The target is the outer-membrane lipoprotein LolB from Francisella tularensis subsp. holarctica.

Target sequence: CATTQTNVTAITTKTVFNQETTYHNLLKLKKWQANGFIGIIYDNQAESANYTYLQDGDNFSIKLYGPLGIGSIEIKGDTNSVSLANSKGQKLTAKDAKTLMLEQLGWYVPVEGLKYWIKAIAIPNIRQTSELNTNNLLSKLSQNGWSISYSNYQLVDSKYPLPTKIRMSRDNLTLKIVIKSWQI

Starting nanobody, numbered sequentially along the chain: QVQLQESGGGLVQPGGSLRLSCAASGRTGFVLAMGWFRQAPGKGREFVASIRRIRGTTDYTDSVKGRFTISRDNAKNTMYLQMNNLKPEDTATYYCARAFFGLFLDDEDEYDHWGQGTQVTVSS

A model of the two together, with the target as the first chain:
């Protein structure tokens, strides 16, 4: 049994990152895990959960669970399909991830874009606008109809400047993501 | 830490109405759905109705469709079951339940917290 904690250090106010280097380093990061809390606001109704989000190439798994691990649902998939599974392993699978989540959960996670946006980078080759903070890291990103803001960056493994707080919204859905830890 | 308390049960004649309440107390968290189940003596617990918190989608077992209405008041953290045109077959202990996450809300195993139950008796 191996338990590893990724090295995290503060980013000083004087550090200025190279935007192209940062983008390419984060784009190459294809396998990772993020853990934390997510707040979900839809039609002025709010919910929150703990999460574990694993990405491995095009494969992903987002597990949402309550306090003390009570209740869980896993959103799992790849480029071809997405499934929702409960803690008993019963599942539903579909090619249309957004529709499946809306029908079964009442909200959705934009899984194709989120694998980039959680790392504070834009999806490559798709129109976007952005703002940078004083460290030359993304503070805001607009892409595919989503408005995203980033804050409280930390340097992970002495290489990856990654945010710990993300707010993202589209239409009547807002996701507030807190990242407590990474495994890279 | 969440406690659920049912109220509103009682004795009613066939064709009558009752309104059950389920008040939730204690630490609140993410609550995907709530539901009502019932258990007649000597039988297993069966699904009656469910309601999702976001968008308010409801579902009912076939034998109560058109007669029972589930609703919620999020400000009071209370769920209701309006039961009209009651039949002797509706006689049971009615339980409210909460699912923090649940995919198949007609399955009692999806629910992580349960109330103590309230008796509904429909006399013939």
């Amino acid at each position: 049994c191996a338990t590893t904690q990724t090295n995290v250090t503060a980013i000083t106010t004087k550090t200025v990152f190279n935007q192209e280097t940062t983008y390419h380093n984060l784009l190459k990061l294809k396998k990772w895990q993020a853990n934390g809390f997510i707040g979900i606001i839809y039609d002025n109704q709010a919910e929150s959960a703990n999460y574990t989000y694993l990405q491995d190439g095009d494969n992903f798994s987002i597990k949402l669970y309550g306090p003390l691990g009570i209740g869980s649902i896993e959103i799992k998939g790849d480029t071809n399909s997405v499934s929702l599974a409960n803690s008993k392993g019963q599942k539903l699978t579909a090619k249309d991830a957004k529709t499946l989540m809306l029908e079964q959960l009442g909200w959705y996670v934009p899984v194709e874009g989120l694998k980039y946006w959680i790392k504070a980078i834009a999806i490559p080759n798709i129109r976007q606008t952005s703002e940078l903070n004083t460290n030359n890291l993304l503070s805001k990103l607009s892409q595919n109809g989503w408005s995203i803001s980033y804050s409280n960056y930390q340097l992970v493994d002495s290489k990856y400047p990654l945010p710990t707080k993300i707010r993202m919204s589209r239409d009547n859905l807002t996701l507030k993501i807190v990242i407590k830890s990474w495994q890279i | 830490q969440v406690q659920l308390q049912e109220s509103g049960g009682g004795l009613v004649q066939p064709g009558g109405s009752l309104r059950l309440s389920c008040a939730a107390s204690g630490r609140t968290g993410f609550v995907l759905a709530m539901g009502w189940f019932r258990q007649a003596p000597g039988k297993g617990r069966e699904f009656v109705a469910s309601i999702r918190r976001i968008r308010g989608t409801t579902d009912y077992t076939d034998s109560v469709k058109g007669r029972f209405t589930i609703s919620r008041d999020n400000a009071k953290n209370t769920m209701y079951l309006q039961m009209n045109n009651l039949k002797p077959e509706d006689t049971a202990t009615y339980y409210c339940a909460r699912a923090f996450f649940g995919l198949f809300l007609d399955d009692e195993d999806e629910y992580d917290h349960w109330g103590q139950g309230t008796q509904v008796t429909v006399s013939s």

All structures and binding effects described here are predicted by computation, and none is measured experimentally.

The first design combines F30->S in CDR1 with R53->S in CDR2 and ranks lower than the starting nanobody, which remains the baseline. Binder F30 originally lies against target I40, E47, S48 and W107, while binder R53 meets target E47. With two small serines there is no reliable model of the complex, so the loss cannot be assigned to either edit.

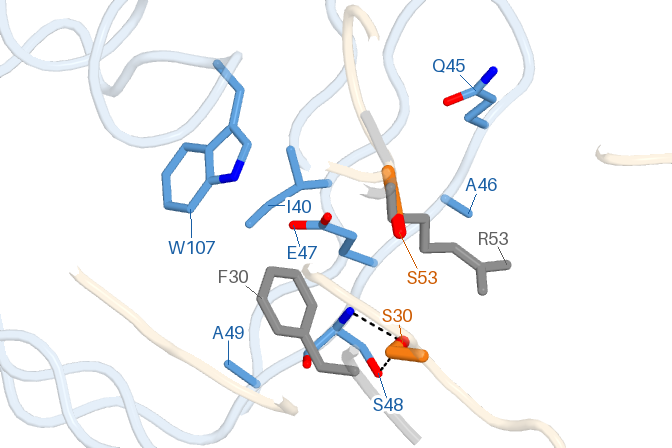
F30->S and R53->S are shown with old side chains in gray, new ones in orange and target residues, including I40, E47, S48 and W107, in blue. Only one of the repeated predictions is pictured each time, with dashes for its possible hydrogen bonds; the description keeps to bonds found in a majority of the models.

In CDR3, F104->Y is predicted to diminish binding. The phenylalanine rests on target Q90 and L92, and tyrosine adds only a hydroxyl. That group may lack room or a hydrogen-bond partner, although the variant's placement is too uncertain to tell.

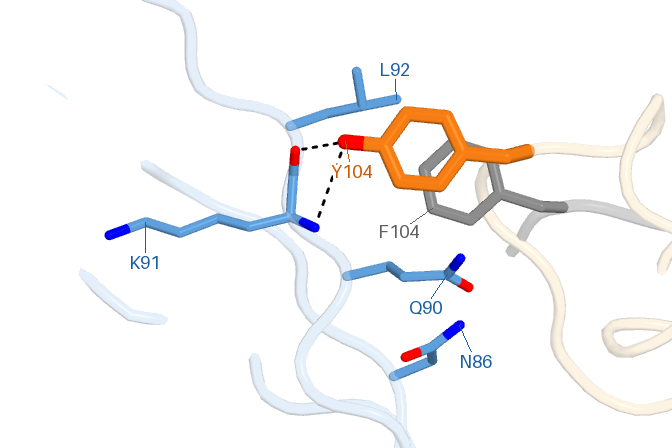
F104->Y is shown with target N86, Q90, K91 and L92.

Pairing F30->S with L32->N in CDR1 is predicted to boost binding, and this design becomes the baseline. Binder S30 keeps only target E47 from the phenylalanine's broad footprint. Binder N32 grazes target E47 and L105, where leucine sat against L105, and binder R52 gains packing with target Q104. Smaller or more polar residues may suit the surroundings of the acidic E47, but this comparison does not separate the edits.

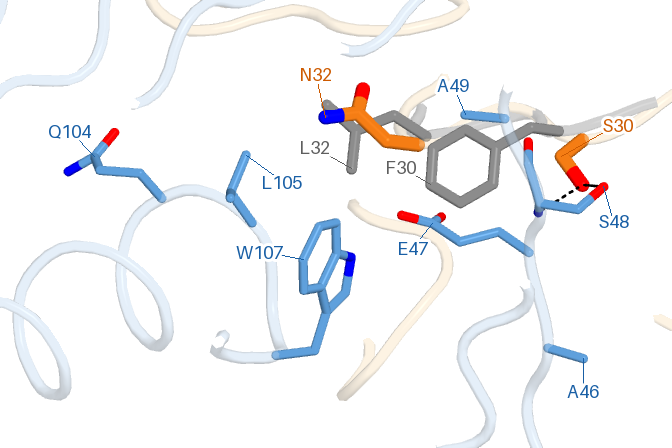
F30->S and L32->N are shown near target E47, S48, Q104 and L105.

A design with I54->P in CDR2 and F104->G in CDR3 is expected to be a weaker binder. In the baseline, binder I54 contacts target Y42, E47, G106 and W107, and binder F104 contacts target Q90 and L92. The variant has no dependable bound structure. Both edits remove hydrophobic surface and change backbone flexibility, so either could be responsible.

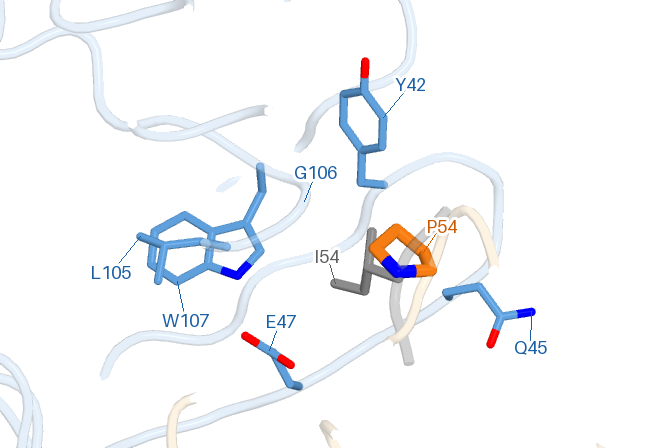
I54->P is overlaid on the earlier design's pose, beside target Y42, E47, G106 and W107.

With F101->L in CDR3, predicted affinity is higher, and the edit is carried forward. Leucine retains the ring's contacts with target A49, L64, G71 and I73 and also reaches target Y65, which binder F100 gives up. A smaller, branched side chain may fit this largely nonpolar patch more comfortably than a flat ring.

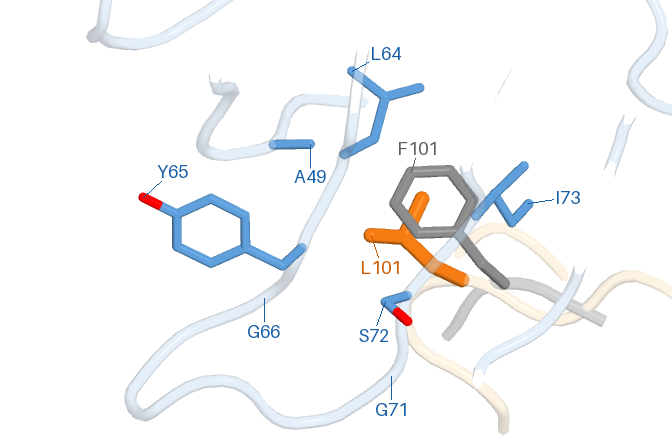
F101->L is shown among target A49, L64, Y65, G71 and I73.

Together, R53->F and L101->M are expected to hurt. Binder R53 hydrogen-bonds to the backbone of target A46, whereas phenylalanine has no side-chain donor and only brushes target Q45. Methionine keeps target I73 and reaches W107 but leaves A49, L64, Y65 and G71. Either loss could outweigh the gains elsewhere, which include a hydrogen bond from binder R72 to target Q45.

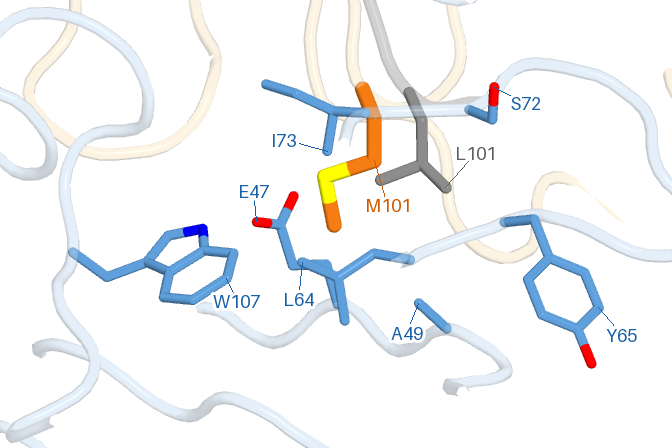
L101->M is shown with target A49, L64, Y65, I73 and W107.

The combination of L101->E and D109->A ranks far lower than the baseline. The first edit puts a charge where leucine meets the nonpolar patch around target A49, L64 and I73. The second removes the carboxylate that forms a salt bridge with target K88. Both are plausible costs, but the variant cannot be placed on the target with confidence.

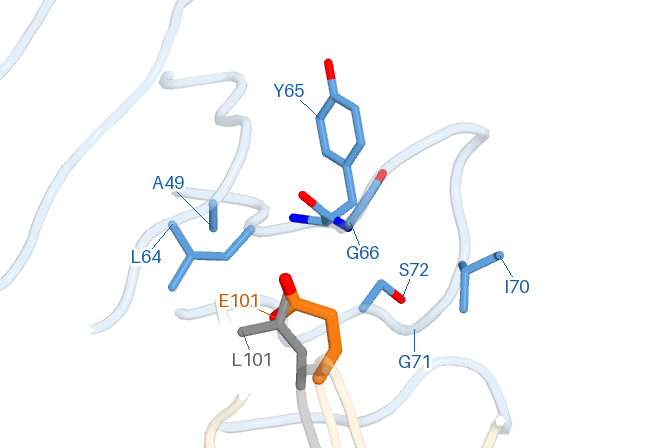
L101->E is superimposed on the earlier design's pose, near target A49, L64, Y65 and G71.

Restoring the starting residue with N32->L is predicted to diminish binding sharply. Asparagine only skims target E47 and I73, while leucine sits against E47. This single edit shows that binder N32 matters in the current baseline despite its light contact, perhaps because a polar amide is a better neighbor for the target's carboxylate than a hydrocarbon is.

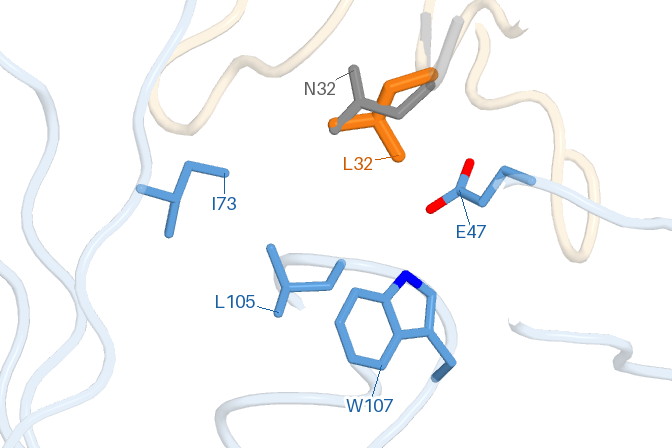
N32->L is shown beside target E47, I73, L105 and W107.

Predicted affinity is lower with I54->V. Isoleucine spans target Y42, Q45, E47, G106 and W107, but valine, one carbon smaller, retains only Y42 and G106. Binder L103 also trades target I73 for Q104. The extra reach of isoleucine appears useful for filling this surface.

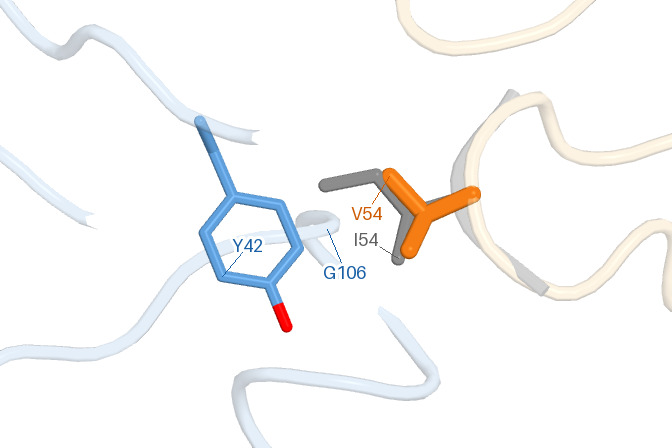
I54->V is shown with target Y42 and G106, with the old binder overlaid on the new pose.

The CDR1 edit S30->D is expected to hurt. In the baseline, serine hydrogen-bonds to target S48, whereas aspartate makes only glancing contact with target S48 and P67. CDR3 contacts shift too, with target Y65 passing from binder L101 to F100. The lost hydrogen bond, and possibly a negative charge near target E47, could explain the result.

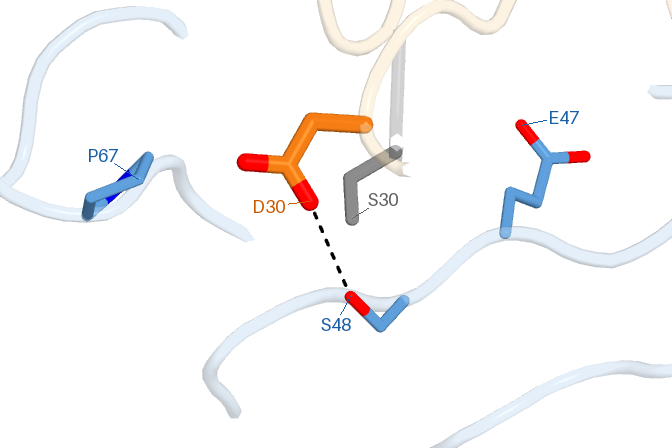
S30->D is shown near target E47, S48 and P67.

The design carrying E110->K in CDR3 is expected to be a much weaker binder. Glutamate lies against target N86 and hydrogen-bonds to it. Lysine cannot accept such a bond and might be repelled by nearby target K88, though no trustworthy pose is available to confirm this.

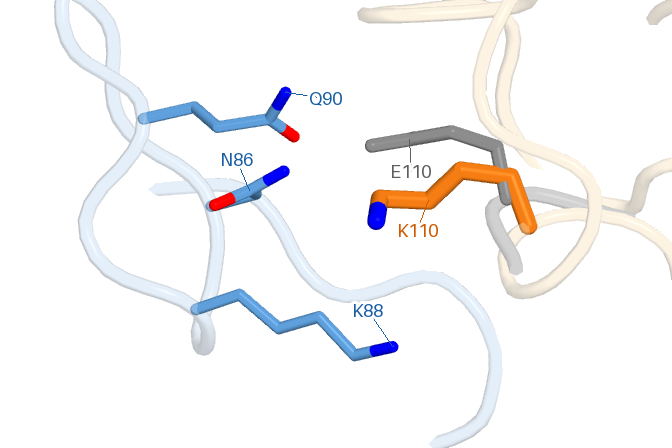
E110->K is shown with target N86, K88 and Q90.

In CDR2, I54->K ranks far lower. Lysine keeps target Y42 and G106 and forms a salt bridge with D43, but loses Q45, E47 and W107. Nearby, binder R53 exchanges its bond to the target A46 backbone for a salt bridge with E47, and binder R55 leaves target Y42 and G106. The new charge pairs apparently fail to make up for the disrupted packing.

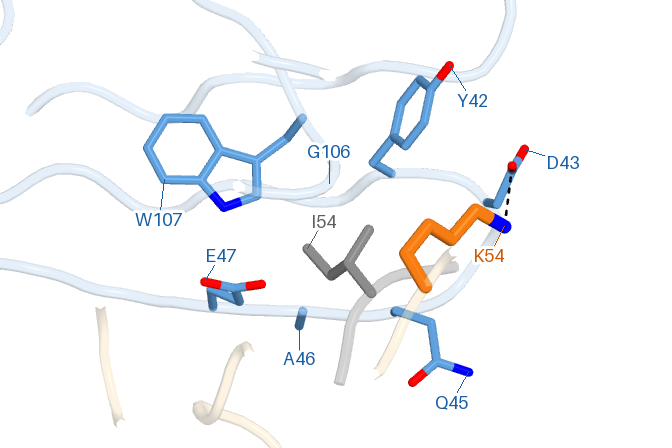
I54->K is shown among target Y42, D43, E47, G106 and W107.

D112->Q in CDR3 is predicted to boost binding greatly and joins the baseline. Both side chains rest on target I70, so the contact changes lie elsewhere. Binder G29 gains a backbone-to-backbone hydrogen bond with target S48, binder F100 reaches target I70 and binder L101 reaches target S72, while binder L103 loses target I73. A neutral amide may be easier to accommodate than a carboxylate beside the hydrophobic I70, letting the loops settle more favorably.

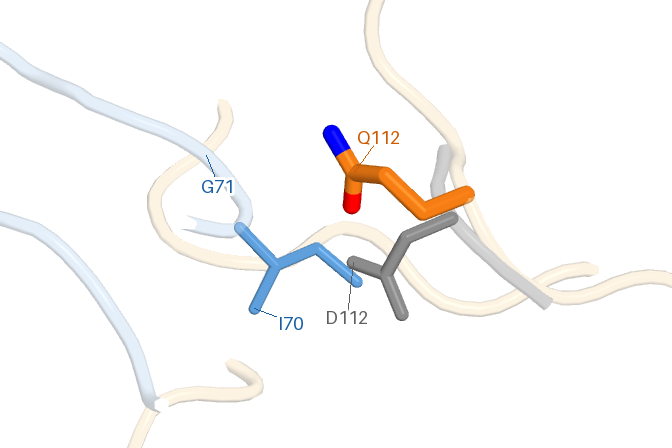
D112->Q is shown beside target I70 and G71.

With F104->W, predicted affinity is much lower. Tryptophan contacts target N86, Q90, K91 and L92, just as phenylalanine does. However, binder L101 loses target G71 and S72, and binder L103 regains target I73, suggesting that the larger ring displaces the loop. Taken with the tyrosine result, this points to little tolerance for anything bigger than phenylalanine.

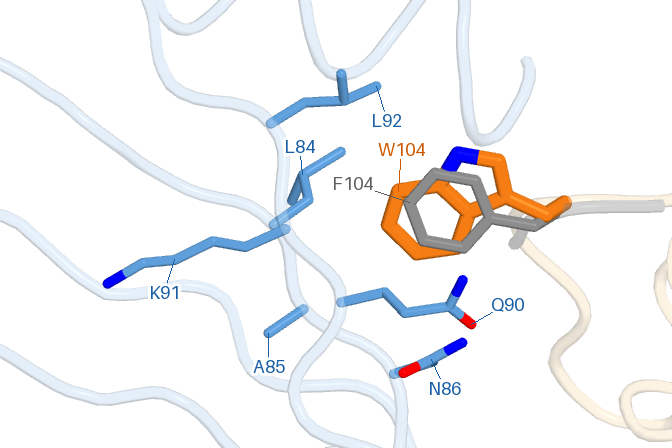
F104->W is shown with target N86, Q90, K91 and L92.

A design combining T57->R in CDR2 with L103->I in CDR3 ranks lower. Threonine has no stable target contact, while arginine hydrogen-bonds to the backbone of target E103. Isoleucine keeps the leucine's contacts with target L84, A85 and N86 and adds I73, but binder L101 loses target S72. The edited residues both gain contacts, so their own interactions do not explain the decline.

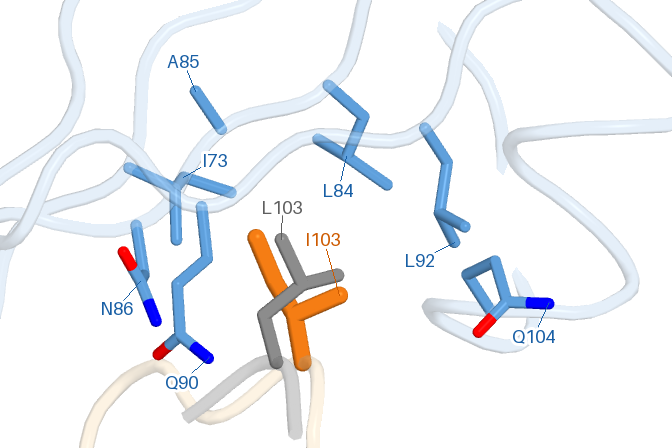
L103->I is shown near target I73, L84, A85 and N86.

On its own, L103->I is expected to hurt substantially. Isoleucine again adds target I73 to L84, A85 and N86, and binder L101 now loses both target G71 and S72. Branching closer to the backbone may disturb how the neighboring part of CDR3 sits. The milder loss in the preceding design suggests that T57->R offsets some of this cost.

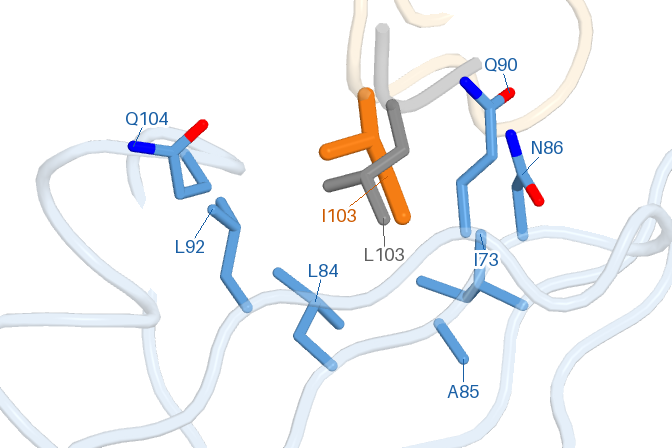
L103->I is shown with target I73, L84, A85, N86 and L92.

Pairing A99->R with L103->I leaves predicted affinity about unchanged, and the baseline is retained. Alanine has no persistent contact, and arginine only grazes target Q104, which isoleucine now meets alongside L84, A85 and N86. Hydrogen bonds appear from binder N32 to target E47 and from binder R52 to the target E103 backbone. Meanwhile, binder G29 loses its bond to target S48, and binder L101 leaves target A49. A99->R thus seems to compensate for L103->I, probably indirectly, but it is not tested alone.

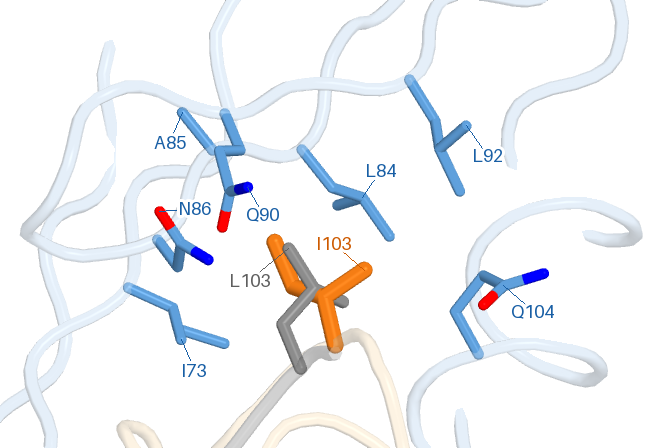
L103->I is shown beside target L84, A85, N86 and Q104.

R53->L is predicted to diminish binding markedly. Arginine hydrogen-bonds to the target A46 backbone and lies along E47, while leucine merely brushes target Q45. Binder I54 also loses target Q45, and binder L101 loses target S72. As with phenylalanine earlier, a nonpolar side chain appears unable to replace this polar anchor.

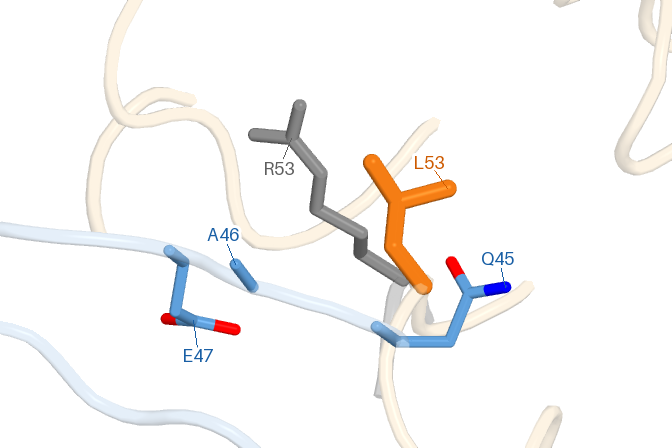
R53->L is shown with target Q45, A46 and E47.

The best design overall carries F30->S, L32->N, F101->L and D112->Q, and it ranks far higher than the starting nanobody, with a confidently predicted interface.

Final sequence: QVQLQESGGGLVQPGGSLRLSCAASGRTGSVNAMGWFRQAPGKGREFVASIRRIRGTTDYTDSVKGRFTISRDNAKNTMYLQMNNLKPEDTATYYCARAFLGLFLDDEDEYQHWGQGTQVTVSS

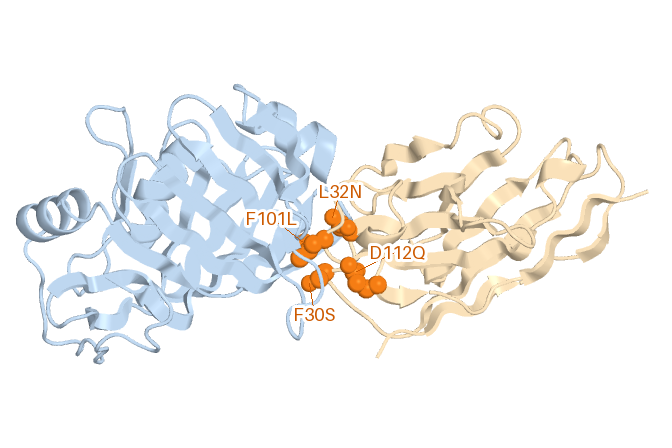
The whole final complex is shown with the target in pale blue, the binder in pale orange and the side chains that differ from the start as orange spheres.

The predictions favor a binder whose hydrophobic side chains are closely matched in size and shape to LolB. In CDR3, this means leucine at 101 against target A49, L64, Y65 and I73, leucine at 103 against target L84 to N86, and phenylalanine at 104 against target N86 and Q90 to L92. In CDR2, it means isoleucine at 54, reaching across target Y42, E47, G106 and W107.

Around these, the predictions favor polar residues: serine at binder position 30 to bond with target S48, asparagine at 32 near target E47, arginine at 53 for the target A46 backbone, glutamate at 110 for target N86 and neutral glutamine at 112 beside target I70. Binder D107 and D109 pair with target K88, although neither is tested alone.

The models argue against larger rings at binder position 104, a shorter or charged residue at 54, leucine at 32 or 53, aspartate at 30 or 112, lysine at 110 and uncompensated isoleucine at 103. A charge at 101 is probably also unfavorable. Added contacts or salt bridges do not by themselves raise predicted affinity, especially when the packing around binder I54 or L101 suffers.